# Variants of a minibinder against the thioesterase PaaI

The target is the acyl-coenzyme A thioesterase PaaI from Alcaligenaceae.

Target sequence: MPADTPQTVTGVSIPFLEWLGARLVKAEGGVSEVRMAILPEHRNSWQVCHGGVLMTLLDAAMATAARSLHPELRGSATVDMTTSFVRPGQSDTLFATGKCYHRSTTMAFCEGEVRDEAGELVARSSGTFKYIKKRSEQGVDG

Starting binder sequence: GYEEVRRQLREISWALFQFKQDGYSSPYADALYREARAYRIQLVVNLNPPPAELGRIGRAAERIQRGLREVQAEVARLRR

Folding the sequences together gives this model.
Amino acid sequence: MPADTPQTVTGVSIPFLEWLGARLVKAEGGVSEVRMAILPEHRNSWQVCHGGVLMTLLDAAMATAARSLHPELRGSATVDMTTSFVRPGQSDTLFATGKCYHRSTTMAFCEGEVRDEAGELVARSSGTFKYIKKRSEQGVDG
Amino acid sequence: GYEEVRRQLREISWALFQFKQDGYSSPYADALYREARAYRIQLVVNLNPPPAELGRIGRAAERIQRGLREVQAEVARLRR
Repeated sequence: MPADTPQTVTGVSIPFLEWLGARLVKAEGGVSEVRMAILPEHRNSWQVCHGGVLMTLLDAAMATAARSLHPELRGSATVDMTTSFVRPGQSDTLFATGKCYHRSTTMAFCEGEVRDEAGELVARSSGTFKYIKKRSEQGVDG
Repeated sequence: GYEEVRRQLREISWALFQFKQDGYSSPYADALYREARAYRIQLVVNLNPPPAELGRIGRAAERIQRGLREVQAEVARLRR
């Protein structure tokens, strides 16, 4: 049985996102794209994607968009996000995009959206992220 | 094509998941589900896979389908 799908196109690995079955396919220039096949585990009894899964996609899309502008840093931490759920997530695949529209040395301001296979808006979010500097790698004694 | 393979794998995944929701447990069925899941994820990474790769995934989908039929037969025996 093959392992899970190959590494993301960007070379960035986000284990929780990958465990959920989503894949980051673009993260550069303040823009990101995450794709996810809707799995049975993602859906409620009405066969639509749970809002929490949508929020996870939006969070990852916005955070990776922000990180793409500062790849030398460890990443970013979500400070807040606000999400509007516009349409049920019912297609087989969902497409999340993120955009960092403003940043400072310590903060990033992003927007994201999830669309279905027909291009219809499923959810939209805005969020604020704090950049995390890399900790120097601590050498271990031998 | 791509849409037919994707539809087949989706239907397989839902059928195997439903058996689990109904209380059926089998390492064999769990492995089939994980394999189908992996191919479904592969198909969202590349929406236009090369014909040779799509052919390979399609053959895997057919093999998993045969496995699903074995699971269906076992479940039918247990429902007696």

All structures and binding outcomes here are computational predictions, and none has been measured.

## 1. R6K

R6K, in the binder's first helix, is predicted to be tolerated, with no real change. The arginine rests on target D92 and forms salt bridges with D92 and E117. Lysine still touches D92 but pairs only with E117, which suggests that the bridge from this position to D92 is dispensable. The starting design remains the running best.

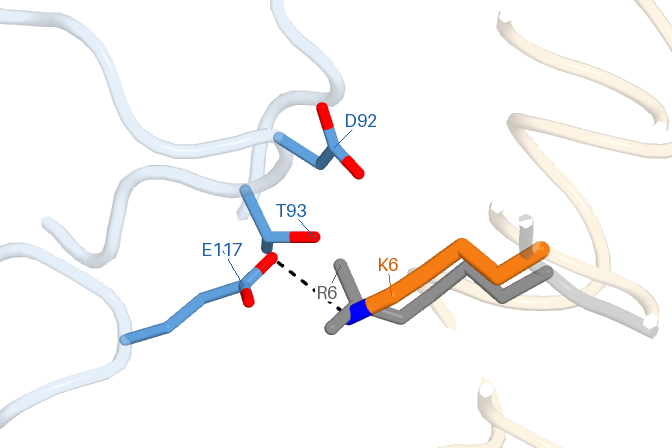
Binder edit R6K, with the old side chain in gray, the new one in orange, and target D92, T93 and E117 in blue. These views use one predicted model apiece and draw its polar contacts as dashes; the text goes by what most predictions agree on, which may be fewer bonds.

## 2. S13D and R37L

Combining S13D in the first helix with R37L in the second is expected to hurt. Binder S13 only grazes target P40, while binder R37 lies against target L39 and hydrogen-bonds to the backbone of W19. Leucine's side chain cannot donate that bond, but the mutant has no reliable modelled position on the target, and neither edit can be blamed alone. Both are dropped.

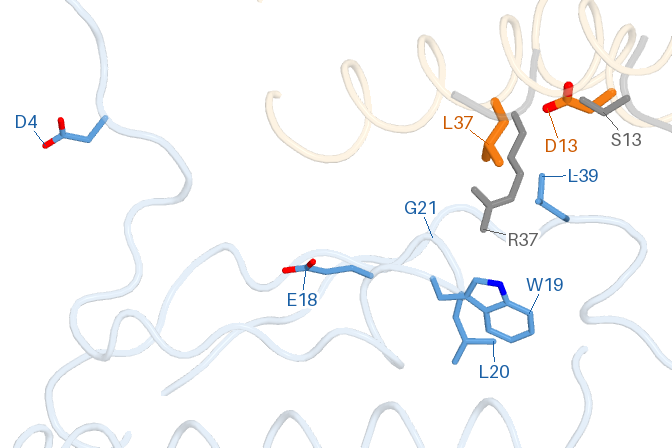
Binder edits R37L and S13D, shown with target E18, W19, L20, G21 and L39.

## 3. R6M

R6M is predicted to be damaging and is not kept. Methionine loses the salt bridges to target D92 and E117 and merely brushes T93. Since lysine is accepted here, this acidic patch seems to call for a positive charge, and a long, flexible side chain is not enough.

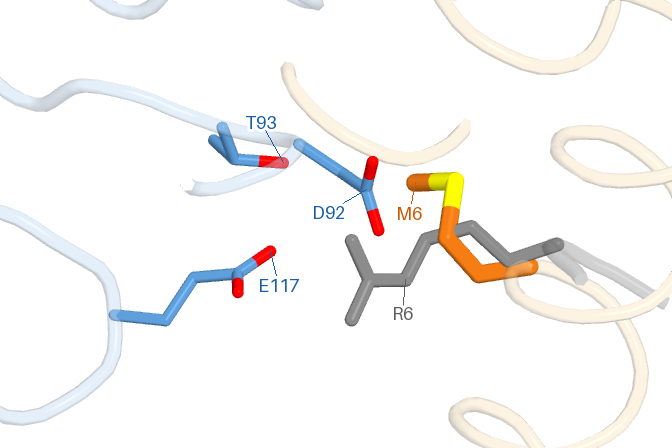
Binder edit R6M beside target D92, T93 and E117.

## 4. W14Q

W14Q, in the first helix, should make little difference to predicted binding. Tryptophan lies across target P40 and R43, whereas glutamine hardly reaches P40. Elsewhere, binder R40 settles against target L39, and binder E3 comes near the like-charged target E117. These shifts may offset one another, or the indole may simply contribute little. The running best keeps W14.

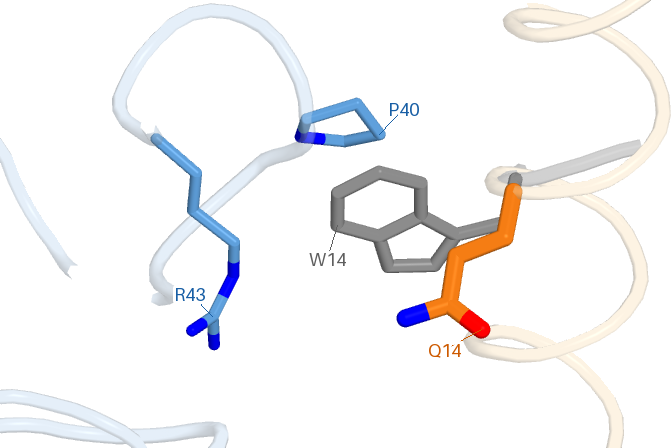
Binder edit W14Q with target P40 and R43.

## 5. R10K

The first-helix edit R10K is predicted to be tolerated, without gain. Like arginine, lysine leans on target D92 and forms a salt bridge with it, so the contacts match the unchanged outcome. The starting design stays in place.

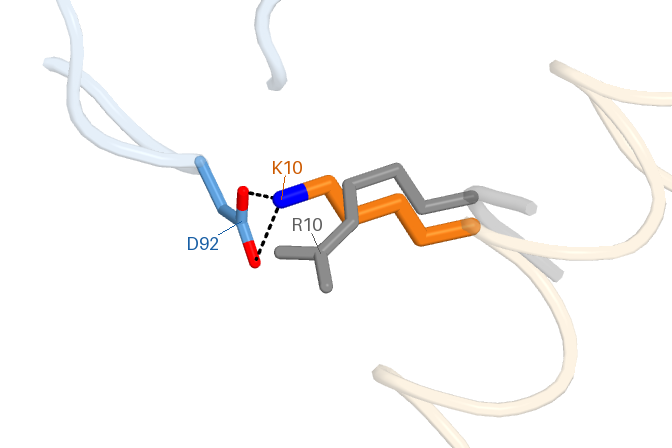
Binder edit R10K next to target D92.

## 6. R10H and I41L

Together, R10H and the second-helix edit I41L are expected to hurt badly. In the running best, binder R10 pairs with target D92, and binder I41 sits over target G21 and R23. Histidine is shorter than arginine and mostly neutral, and leucine branches differently from isoleucine. With no dependable model of the mutant complex, the contacts cannot say which matters, and neither edit is retained.

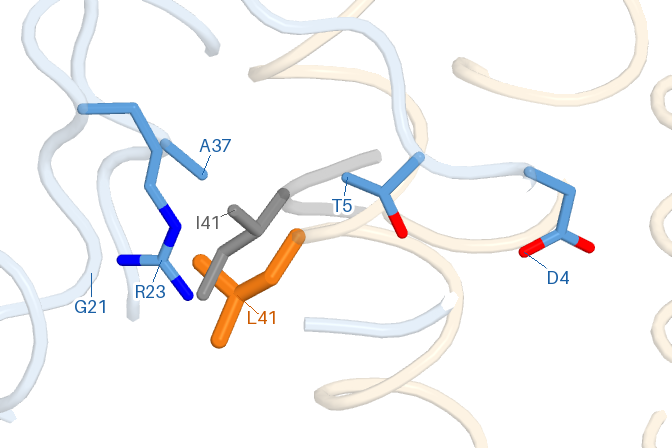
Binder edit I41L among target G21, R23 and A37.

## 7. Y39I and I41E

Y39I with I41E, both in the second helix, is predicted to be advantageous, and this mutant becomes the running best. Binder Y39 only skims target P2, and I39 makes no lasting contact. Binder E41 preserves the packing on target G21 and R23 and adds a salt bridge to R23.

The neighbours adjust too. Binder W14 reaches target Q47, binder R37 hydrogen-bonds to the backbone of target L20, and binder R40 meets target L39, while binder Y33 comes off target P40. Placing a carboxylate beside the target's arginine is the most plausible source of the gain, although the edits are not tested separately.

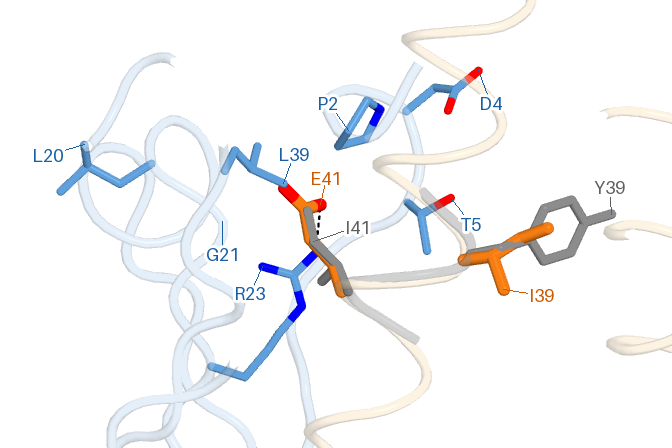
Binder edits I41E and Y39I, shown with target P2, L20, G21, R23 and L39.

## 8. W14Q

On the new running best, W14Q is again predicted to be neutral. Tryptophan now covers target P40, R43 and Q47, and glutamine manages only glancing contact with P40 and Q47. That packing apparently adds little, but removing it offers nothing, so W14 stays.

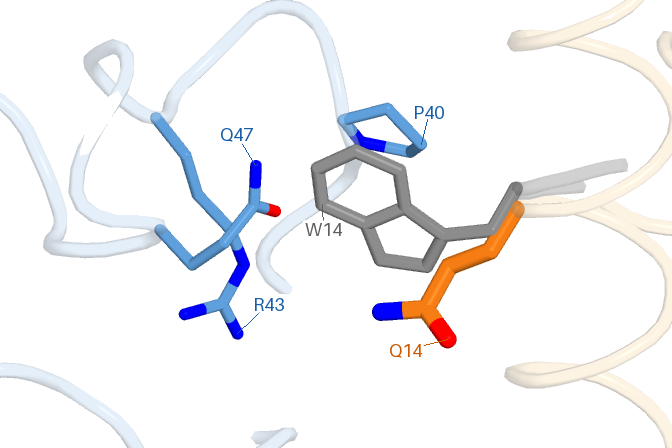
Binder edit W14Q near target P40, R43 and Q47.

## 9. R10I and V44Q

The mutant carrying R10I and V44Q is predicted to be severely damaging to binding and is set aside. Isoleucine cannot reproduce the salt bridge from binder R10 to target D92. Binder V44, late in the second helix, nestles among target R23, R35, A37 and T93, with its backbone hydrogen-bonded to R35. A longer, polar glutamine may fit poorly there, but the mutant's placement is uncertain and the effects of the edits cannot be separated.

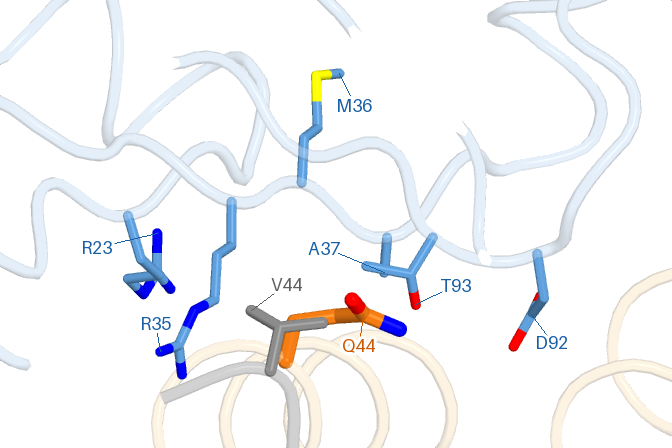
Binder edit V44Q, overlaid on the earlier design's pose, with target R23, R35, A37 and T93.

## 10. R6K

In this background R6K is predicted to be tolerated, leaving the running best unchanged. Arginine bridges target D92 and E117 and hydrogen-bonds to T93. Lysine holds on to E117 and T93 and simply rests against D92, apparently an even exchange.

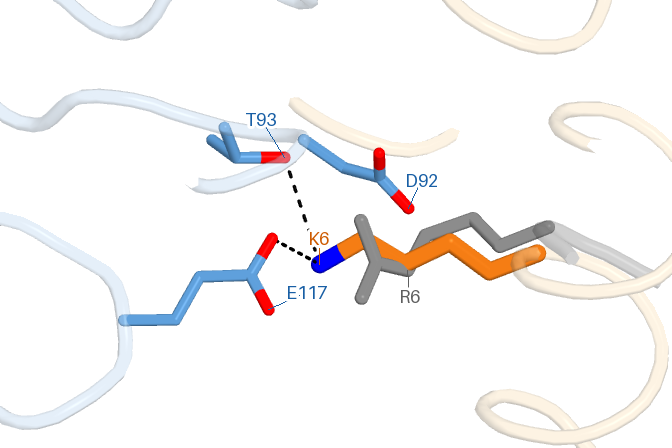
Binder edit R6K alongside target D92, T93 and E117.

## 11. R10V

R10V is expected to help and is carried forward. Valine gives up the salt bridge to target D92 but still packs against that residue. Binder R40 gains contact with target A37 and a hydrogen bond to the D92 backbone, while binder R6 loses its bond to target T93.

Position 10 evidently does not need a charge. A compact side chain may let binder R40 approach D92 in a way that arginine or lysine does not. Histidine and isoleucine came with other edits, so they do not test this idea.

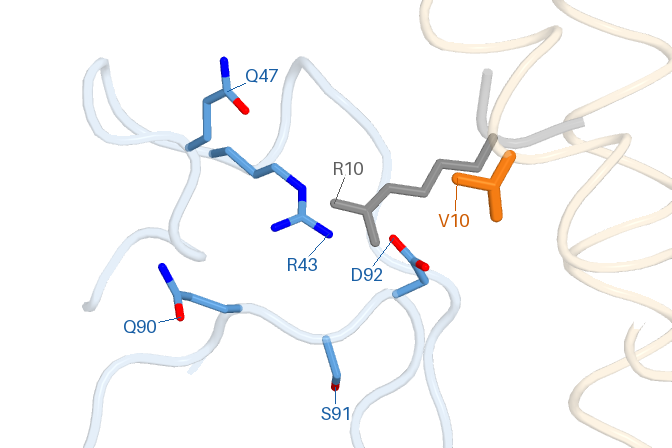
Binder edit R10V with target R43, Q47, Q90, S91 and D92.

## 12. R6K

With V10 in place, R6K is predicted to be advantageous and joins the running best. Lysine keeps the salt bridge to target E117 and drops the one to D92, and binder R40 loses its hydrogen bond to the backbone of target I38. These losses do not explain the gain. Still, an edit that was neutral beside R10 is favored beside V10, which suggests that these positions, a helical turn apart, influence each other.

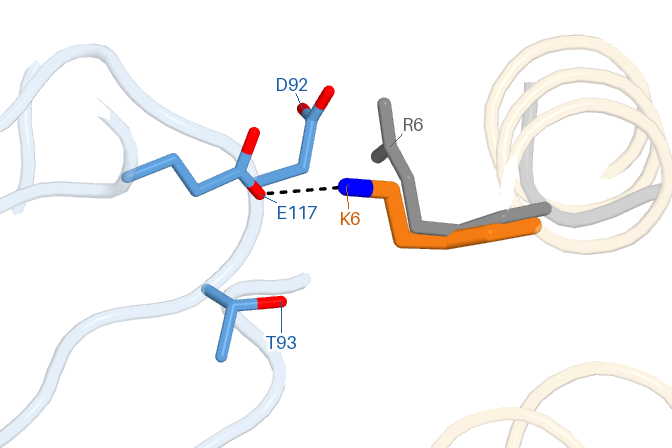
Binder edit R6K and target D92, T93 and E117.

## 13. S13N

S13N is expected to hurt a great deal, so the serine stays. It makes only faint contact with target P40, yet the asparagine mutant cannot be placed on the target with confidence. There may be room for only a small side chain here. That would also fit the loss with the similarly sized aspartate, though R37L accompanied that edit.

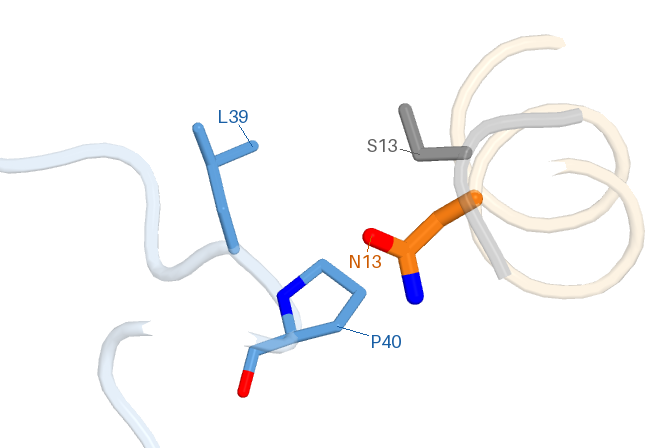
Binder edit S13N, superposed on the earlier design's pose, beside target L39 and P40.

## 14. R40Q and V45T

The second-helix pair R40Q and V45T is predicted to be damaging and is not adopted. Binder R40 lies on target A37 and bonds to the D92 backbone, whereas glutamine only brushes target A37 and L39. Binder T45 still touches target R23 but lacks the hydrogen bond from the V45 backbone to target R35. Binder E41 also loses its packing on R23. Either edit, or both, could be responsible.

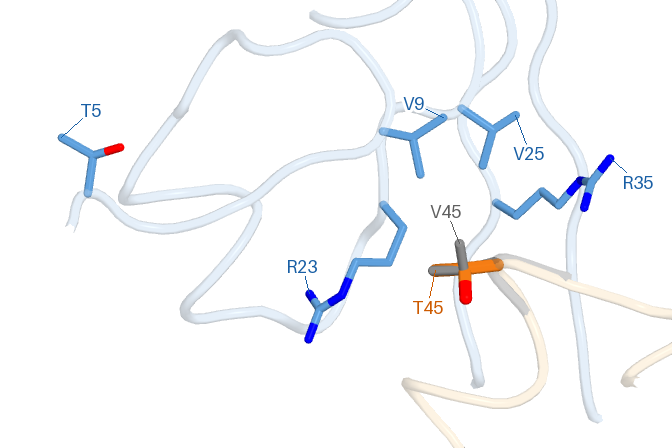
Binder edit V45T with target V9, R23, V25 and R35.

## 15. K6Y

K6Y is predicted to be highly damaging. Tyrosine hydrogen-bonds to target T93 and the D92 backbone but forfeits the salt bridge to E117. Farther away, binder R37 loses a salt bridge to target E41, and binder V44 slips off target R23. As with methionine, the missing positive charge is a likely cause, and the bulky ring may also shift the binder. Lysine is retained.

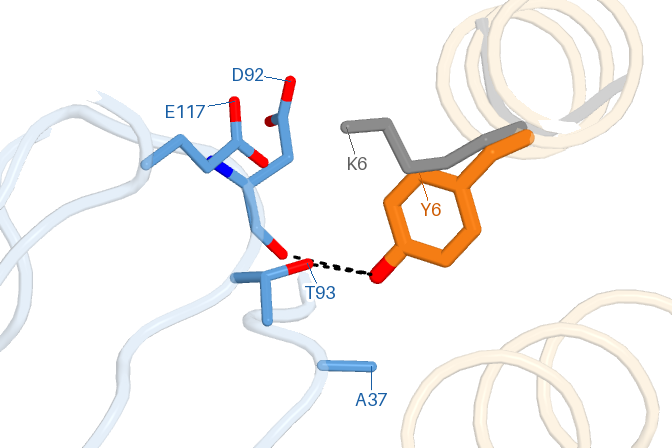
Binder edit K6Y among target A37, D92, T93 and E117.

## 16. W14Q

Made alongside K6 and V10, W14Q is predicted to be tolerated, with no benefit. The indole's packing on target P40, R43 and Q47 again gives way to light contact with P40 and Q47. The running best keeps tryptophan, though its size seems to overstate its importance.

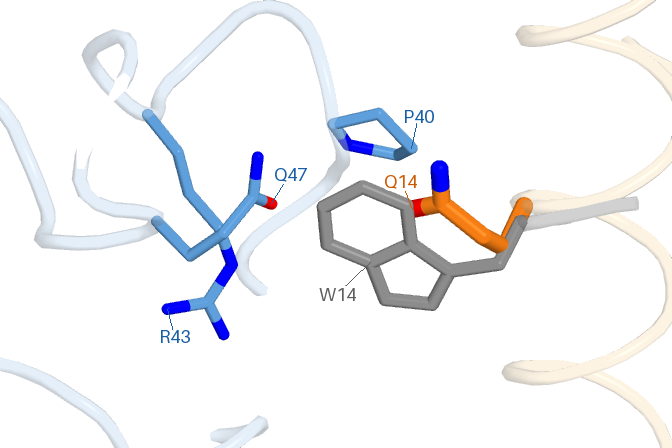
Binder edit W14Q beside target P40, R43 and Q47.

## 17. Y33A

Y33A, in the second helix, is expected to hurt severely and is discarded. Tyrosine both lies against target E41 and hydrogen-bonds to it, while alanine has no stable contact with the target. The salt bridge from binder R37 to the same glutamate also disappears, suggesting that Y33 helps hold that pairing in place.

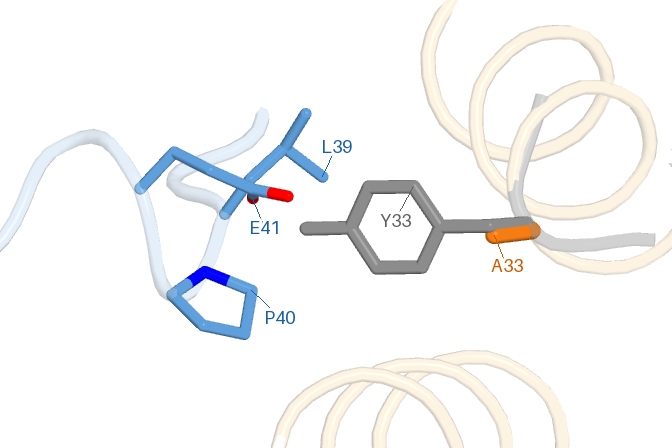
Binder edit Y33A with target L39, P40 and E41.

## 18. V44Y

V44Y is predicted to be very damaging, and the running best stands. Valine fits among target R23, R35 and A37, with its backbone bonded to R35, whereas the tyrosine mutant yields no trustworthy complex. The ring is probably too large for this niche, a reading consistent with the earlier mutant containing V44Q.

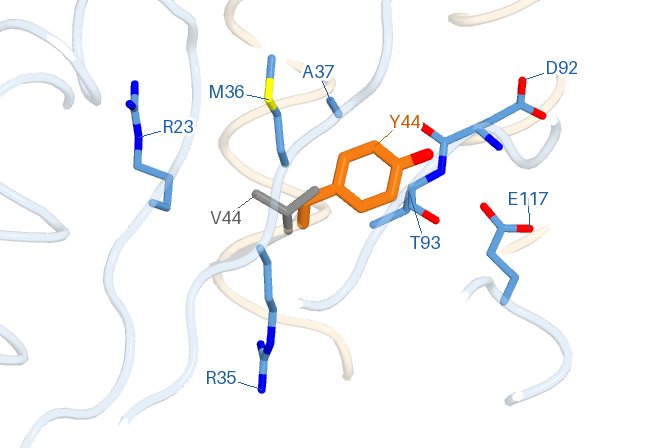
Binder edit V44Y, placed on the earlier design's pose, with target R23, R35, M36, A37 and T93.

## What this target wants from a binder

The best design overall is mutant 12, which carries R6K, R10V, Y39I and I41E and is predicted to bind far better than the start.

Final binder sequence: GYEEVKRQLVEISWALFQFKQDGYSSPYADALYREARAIREQLVVNLNPPPAELGRIGRAAERIQRGLREVQAEVARLRR

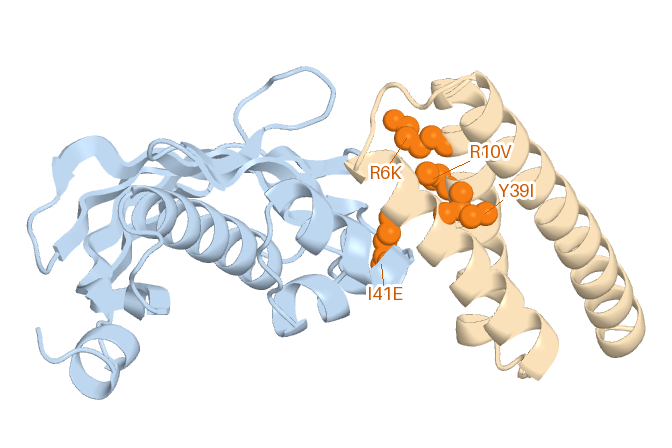
The whole final complex, with the target in pale blue, the binder in pale orange and the side chains that differ from the start as orange spheres.

On the binder's first helix, the predictions favor a positive charge at position 6 facing target E117, best supplied by lysine once a compact valine at position 10 rests on target D92. Position 13 appears to need a small residue such as serine. Binder W14 and F17 both cover target P40, but position 14 does about as well with glutamine, and F17 is untested.

On the second helix, the favored arrangement has binder Y33 and R37 holding target E41, with R37 also bonding to the backbone of target W19 and L20. Binder R40 reaches the backbone of target D92, and a glutamate at binder position 41 pairs with target R23. Small nonpolar valines at 44 and 45 sit close enough for their backbones to bond to target R35. The evidence for positions 37, 40, 41 and 45 comes from paired edits and is less certain.

The predictions argue against removing the charge at binder position 6, enlarging 13 or 44, or trimming Y33 to alanine. They also favor retrying a neutral edit after a neighbouring residue changes.